The target is the cell division protein ZapC from Gammaproteobacteria.

Target sequence: MLRPSERWYWTYCPTKDRLLLDISDDAQFCSPFAASQLISQPVQQALSMAEAEMFWAIDDSLQLLALPPTVRLEICLTALSSAFVLPQGHKSWYFQAYSEYSPKAFELVRLHGSNSQYALVVATEGQSSSCLLLGEVDTLAGKTLPRLHLLRLLNNRLLPLQQGAQYRQSA

Starting nanobody, numbered sequentially along the chain: EVQLVESGGGLVQAGGSLRLSCVASGINVRDNYAAWYRQPPGNERDWVATILPHLEMYADSVKGRFTVSRDNAKNTLYLQMNSLEPEDTATYYCWDLDNGIWGQGTLVTVSS

All structures and effects here came from a prediction model rather than from measurement, so real binding may differ.

The first mutant, Leu55Tyr + Glu56Pro in the nanobody's CDR2, was predicted to bind far more weakly than the starting design. Leu55 had rested against ZapC's Phe29, Leu73 and Glu74, while the backbone of Glu56 hydrogen-bonded to that of ZapC's Gln28. The mutant could not be placed reliably. Tyrosine may have fitted poorly, and proline lacks the backbone NH used in strand pairing, so either could have been responsible.

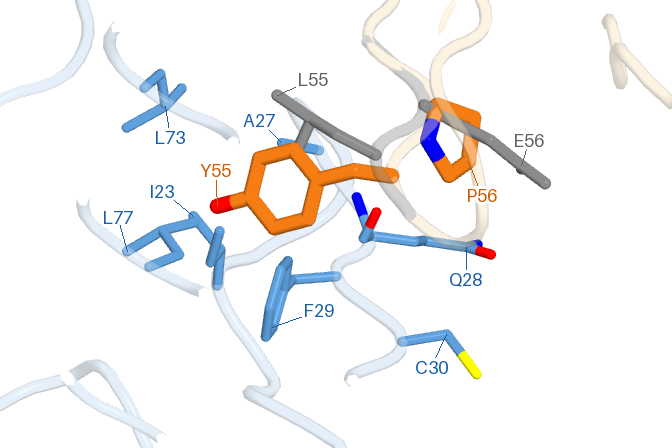
Leu55Tyr + Glu56Pro laid onto the earlier pose near ZapC's Gln28, Phe29 and Leu73, with old side chains gray, new ones orange and target residues blue. Throughout, dashed lines are the polar contacts of just the one model drawn; the description keeps to bonds found in a majority of the models.

Leu52Asn + Asp98Ala ranked far worse than the start. Leu52, in CDR2, had covered Thr70, Val71 and Glu74 on a ZapC helix, whereas Asp98 in CDR3 only grazed the target's Ser170 and Ala171. No dependable complex emerged. Polar asparagine seemed a poor partner for that partly nonpolar surface, but its effect could not be separated from the loss of the aspartate.

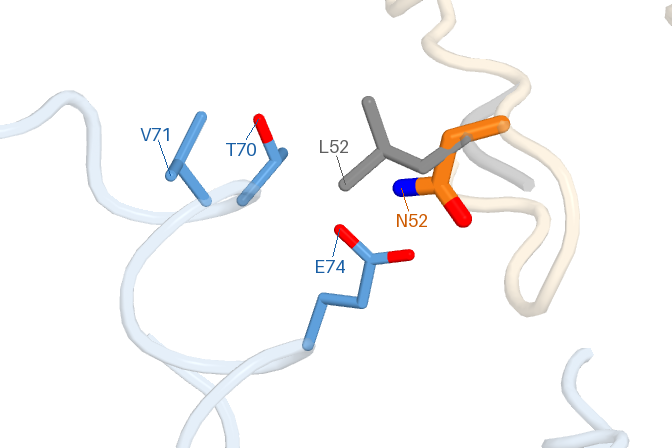
Leu52Asn beside ZapC's Thr70, Val71 and Glu74.

Leu55Phe on its own was predicted to weaken binding greatly, and left the binding mode uncertain. Since phenylalanine is also hydrophobic, the site formed by ZapC's Phe29, Leu73 and Glu74 probably favored leucine's particular shape.

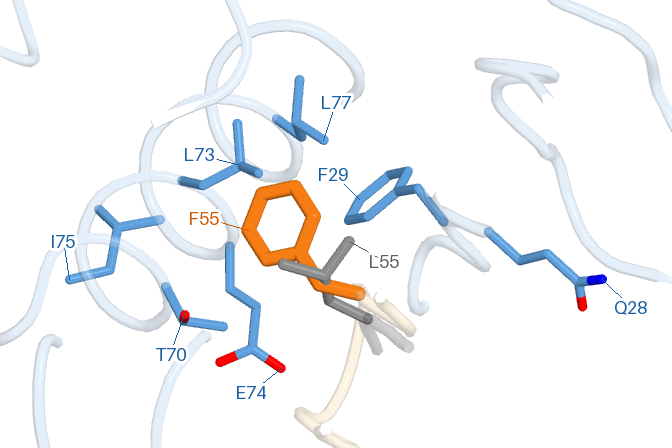
Leu55Phe overlaid on the earlier pose, among ZapC's Phe29, Leu73 and Glu74.

With Arg30Ile + His54Met, predicted binding became much weaker. Arg30 in CDR1 had no consistent contact, but His54 in CDR2 lay against ZapC's Phe29, Pro32, Glu74 and Leu148. Its backbone hydrogen-bonded to the target's Cys30 and Glu74, and its side chain bonded to the Cys30 backbone as well. Methionine cannot replace an imidazole hydrogen bond, which made it the likelier reason that no clear pose was found.

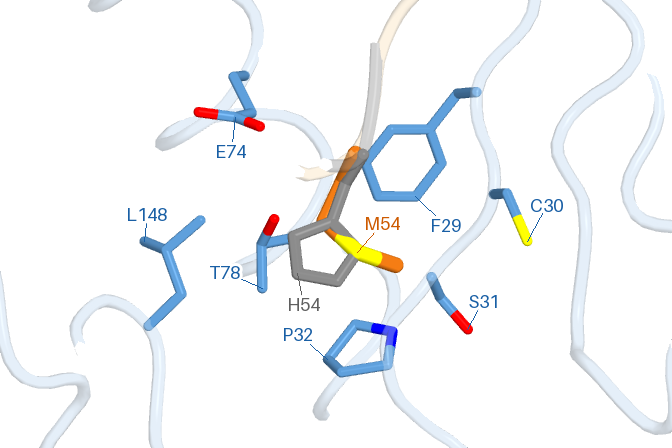
His54Met on the earlier pose, surrounded by ZapC's Phe29, Cys30, Pro32, Glu74 and Leu148.

Asn32Leu + Leu52His also ranked far worse. Asn32 in CDR1 had only brushed ZapC's Ala171, so suspicion fell mainly on the polar ring replacing Leu52 over the target's Thr70 and Val71. The placement was too uncertain to check this.

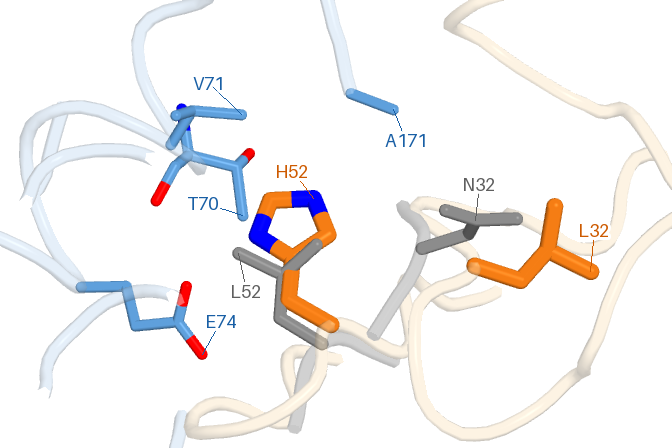
Asn32Leu + Leu52His on the earlier pose, with ZapC's Thr70, Val71, Glu74 and Ala171.

The single mutant Leu52Phe was predicted to bind far more weakly, again without a trustworthy pose. Keeping the position hydrophobic was not enough. A rigid ring perhaps could not settle against ZapC's Thr70, Val71 and Glu74 as leucine had.

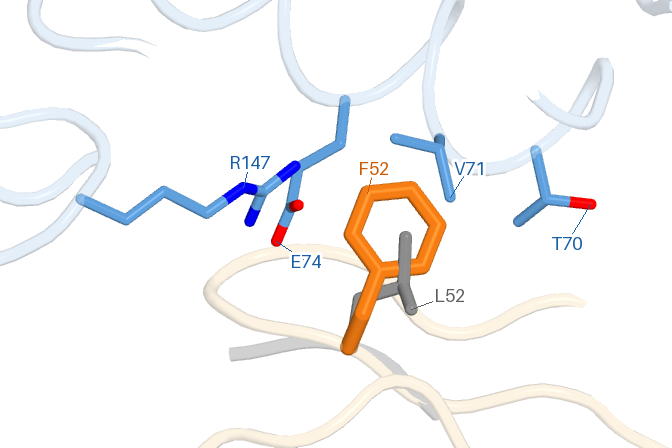
Leu52Phe on the earlier pose, facing ZapC's Thr70, Val71, Glu74 and Arg147.

Glu56Arg was predicted to strengthen binding and became the best design so far. Arginine kept the backbone pairing with ZapC's Gln28. Elsewhere, the nanobody's framework Lys63 added packing to its salt bridge with ZapC's Asp26, while Leu97 in CDR3 eased away from the target's Pro68. Reversing the charge may have suited the acidic stretch at ZapC's Asp25 and Asp26, although the arginine formed no salt bridge of its own.

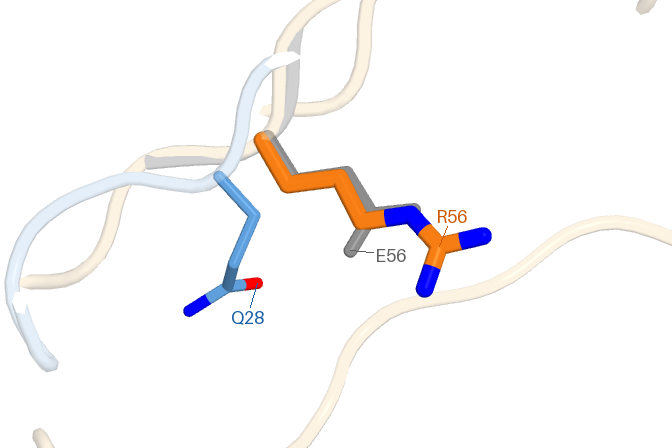
Glu56Arg alongside ZapC's Gln28.

Asp98Ser, made on this new background, ranked far worse and gave no convincing complex. The aspartate had only skimmed ZapC's Gln169 and Ser170, so its contacts did not explain the drop. Its charge, or a role in shaping CDR3, might have mattered.

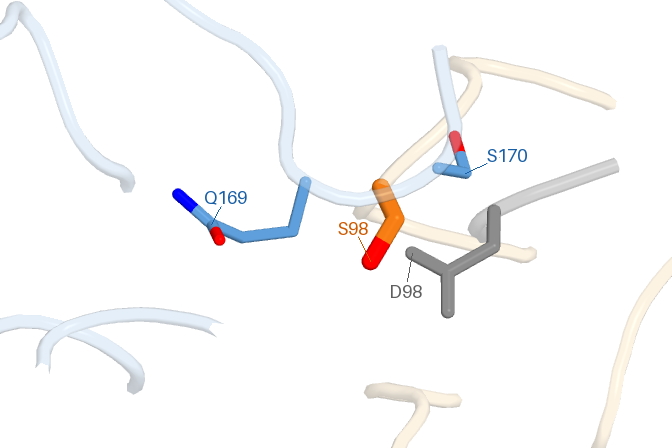
Asp98Ser near ZapC's Gln169 and Ser170.

Leu52Gly + Tyr58Trp was predicted to bind more weakly than the best design so far. Glycine gave up leucine's packing on the ZapC helix and kept just a faint touch on its Glu74. The nanobody's Tyr33 picked up contacts there, packing on Thr70 and Glu74 and hydrogen-bonding to the latter. Trp58, in CDR2, retained the backbone bond to ZapC's Asp26 and spread across target residues 25 to 28. These additions may have partly offset the missing leucine, but the pair was not kept.

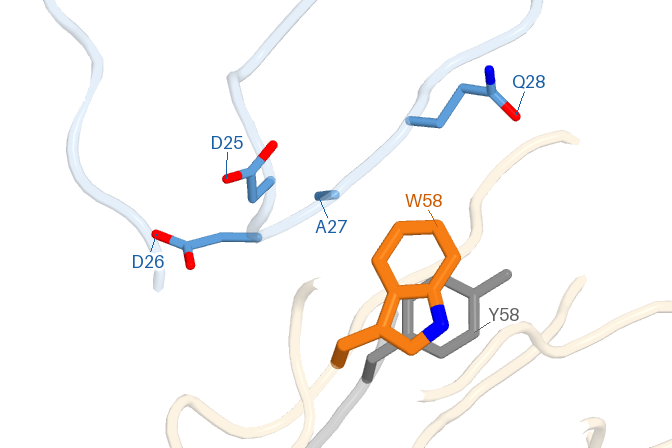
Tyr58Trp along ZapC's Asp25, Asp26, Ala27 and Gln28.

The CDR1 pair Asn32Lys + Tyr33Leu was predicted to weaken binding sharply. Asn32 had no lasting contact at this stage, whereas Tyr33 leaned on ZapC's Val71. Losing the ring could have removed support against the helix, though with no reliable structure the new lysine could not be ruled out.

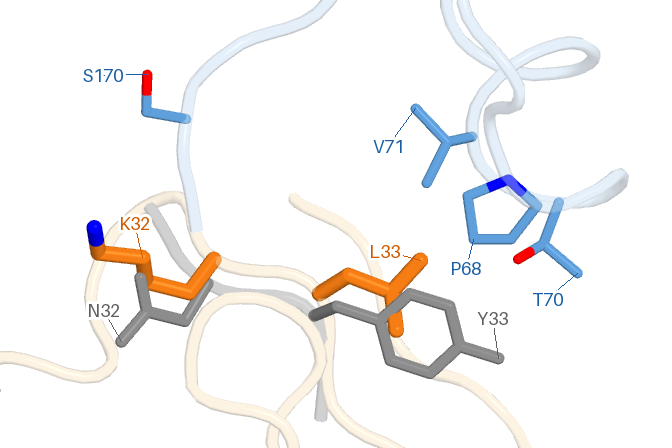
Asn32Lys + Tyr33Leu with ZapC's Pro68, Thr70, Val71 and Ser170.

Leu52Val + Leu97Pro ranked far worse, and its position on the target was unresolved. The shorter, beta-branched valine may have fitted poorly where leucine met ZapC's Thr70, Val71 and Glu74. Leu97 had hardly reached the target's Pro68, but a proline there could have distorted CDR3.

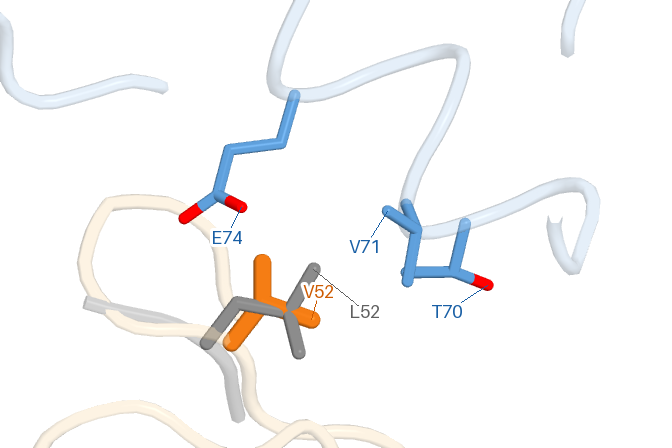
Leu52Val next to ZapC's Thr70, Val71 and Glu74.

Met57Ile + Asn99Ser was predicted to bind more tightly, and both mutations joined Glu56Arg in the best design so far. In CDR2, Met57 had touched ZapC's Leu2, Thr70 and Leu73, while isoleucine kept Leu2 and met Ala27 instead. Position 99 in CDR3 had no regular contact before or after. Isoleucine's preference for extended backbones might have steadied the segment paired with the target's strand, but neither mutation was tested alone.

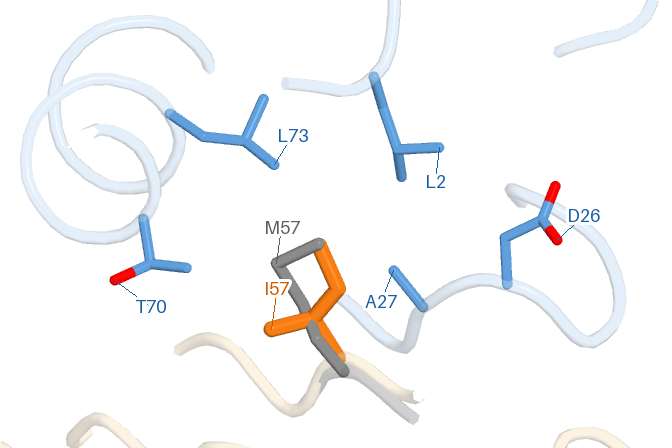
Met57Ile among ZapC's Leu2, Ala27, Thr70 and Leu73.

For Leu52His + Leu55Val, the prediction was far weaker binding and no well-defined pose. Both leucines facing the ZapC helix were replaced at once. Histidine brought polarity to the target's Thr70 and Val71, and valine probably could not fill the space between its Phe29 and Leu73.

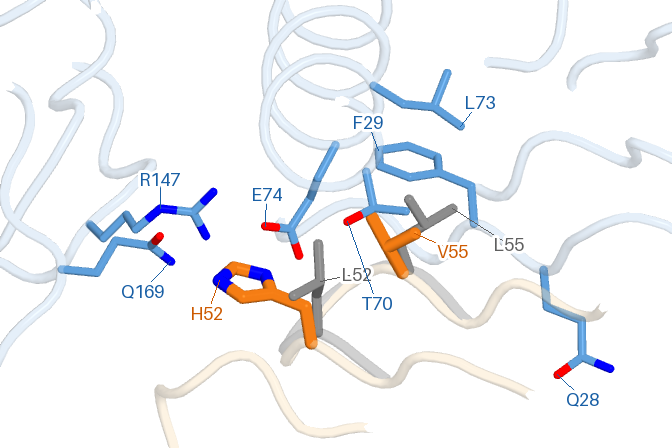
Leu52His + Leu55Val on the earlier pose, with ZapC's Phe29, Thr70, Leu73 and Glu74.

Leu55Pro + Ile57Thr ranked far below the best design so far and could not be positioned with confidence. Proline removed the leucine that lay on ZapC's Phe29, Leu73 and Glu74, and may also have bent CDR2. Threonine kept isoleucine's branching but offered less nonpolar surface to the target's Leu2 and Ala27.

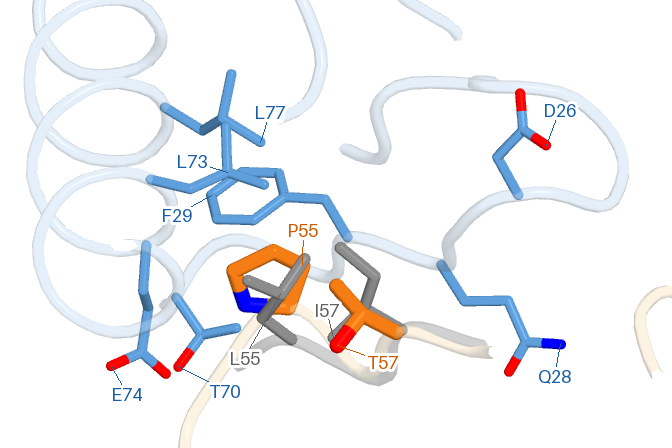
Leu55Pro + Ile57Thr on the earlier pose, near ZapC's Asp26, Gln28, Phe29 and Leu73.

Leu52Val + Arg56Trp was predicted to weaken binding severely, with no credible complex. Valine again shortened the side chain facing the ZapC helix. Tryptophan could in principle have kept the backbone bond to the target's Gln28, but it added bulk and removed the positive charge, so the cause stayed open.

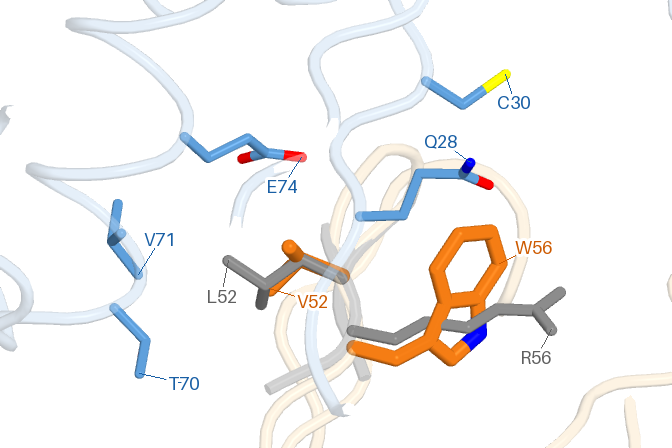
Leu52Val + Arg56Trp with ZapC's Gln28, Thr70, Val71 and Glu74.

Pro53Ile + Leu97Met ranked better and was carried forward as the best design so far. Pro53 in CDR2 had only grazed ZapC's Glu74 and Arg147. Ile53 packed against the target's Arg147 and Leu148 and made a backbone hydrogen bond to Glu74, plausibly through the NH that proline lacks. The nanobody's Tyr33 side chain and Leu55 backbone also gained bonds to Glu74, and its Asp31 backbone gained one to Arg147, while Ile57 left ZapC's Leu2 and Ala27. Met97 stayed peripheral, lightly touching the target's Pro68, Thr70 and Val71. Position 53 therefore looked like the larger contributor, though it was not isolated.

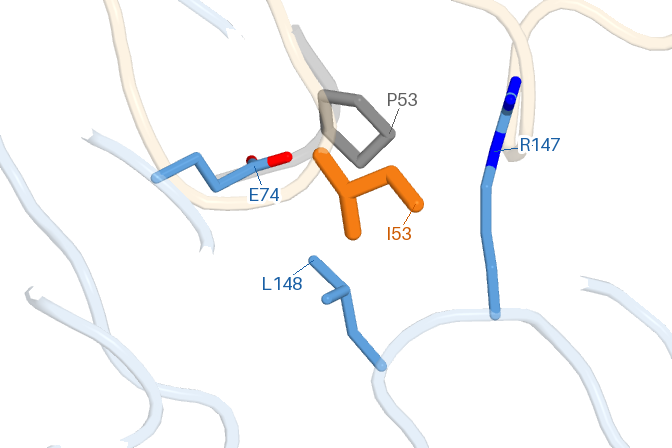
Pro53Ile with ZapC's Glu74, Arg147 and Leu148.

Leu55Phe + Arg56Tyr was predicted to bind far more weakly. Phe55 kept its backbone bond to ZapC's Glu74 and touched more of the target, including Leu2, Ile23, Ala27, Gln28, Phe29 and Leu73. However, the nanobody lost its backbone pairing from position 56 to Gln28 and from Tyr58 to Asp26, and His54 no longer packed on ZapC's Leu148. The new rings seemed to have shifted CDR2 off the target's strand, a loss that extra packing did not repay.

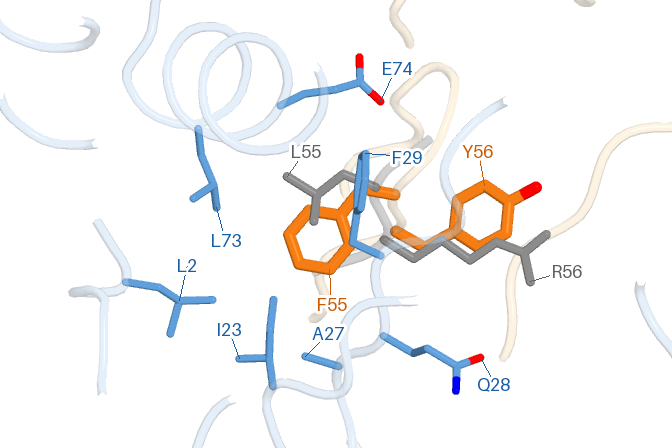
Leu55Phe + Arg56Tyr with ZapC's Leu2, Ile23, Gln28, Phe29, Leu73 and Glu74.

Leu52Trp + Met97Trp ranked far worse and yielded no reliable pose. Leu52 had been packing on ZapC's Thr70 and Glu74, with Met97 just reaching the target's Pro68, Thr70 and Val71. Two large indoles at the same end of the helix may have obstructed the approach.

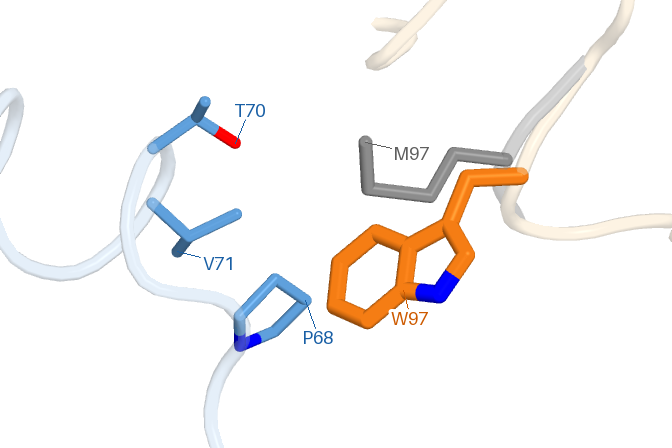
Met97Trp on the earlier pose, near ZapC's Pro68, Thr70 and Val71.

The best design overall carried Pro53Ile + Glu56Arg + Met57Ile + Leu97Met + Asn99Ser. It ranked far better than the start, and its interface was modelled with confidence.

Final sequence: EVQLVESGGGLVQAGGSLRLSCVASGINVRDNYAAWYRQPPGNERDWVATILIHLRIYADSVKGRFTVSRDNAKNTLYLQMNSLEPEDTATYYCWDMDSGIWGQGTLVTVSS

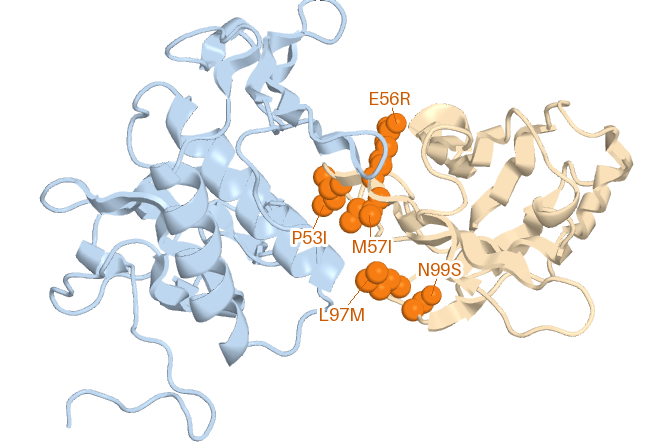
The final complex, with ZapC pale blue, the nanobody pale orange and the side chains that differ from the start as orange spheres.

Overall, the predictions favored a CDR2 that paired its backbone at positions 54, 56 and 58 with ZapC's Cys30, Gln28 and Asp26, while presenting aliphatic side chains to the neighboring helix. Leucine was preferred at 52 and 55, where every mutant with a replacement ranked worse, and isoleucine at 57 ended up against the target's Thr70. Histidine at 54 supplied both packing and a side-chain hydrogen bond. Position 53 appeared to suit a hydrophobic residue with a free backbone NH, helping the nanobody's Tyr33, His54 and Leu55 surround ZapC's Glu74 with hydrogen bonds.

Around this core, the predictions favored arginine over glutamate at 56 and retained Lys63 opposite ZapC's Asp26. They also favored keeping Asp98, which formed a salt bridge with the target's Arg147 in the final model. The changes to avoid were aromatic rings at 52 or 55, loss of that aspartate and, less certainly, small or polar replacements for the two leucines or anything that disturbed the strand pairing.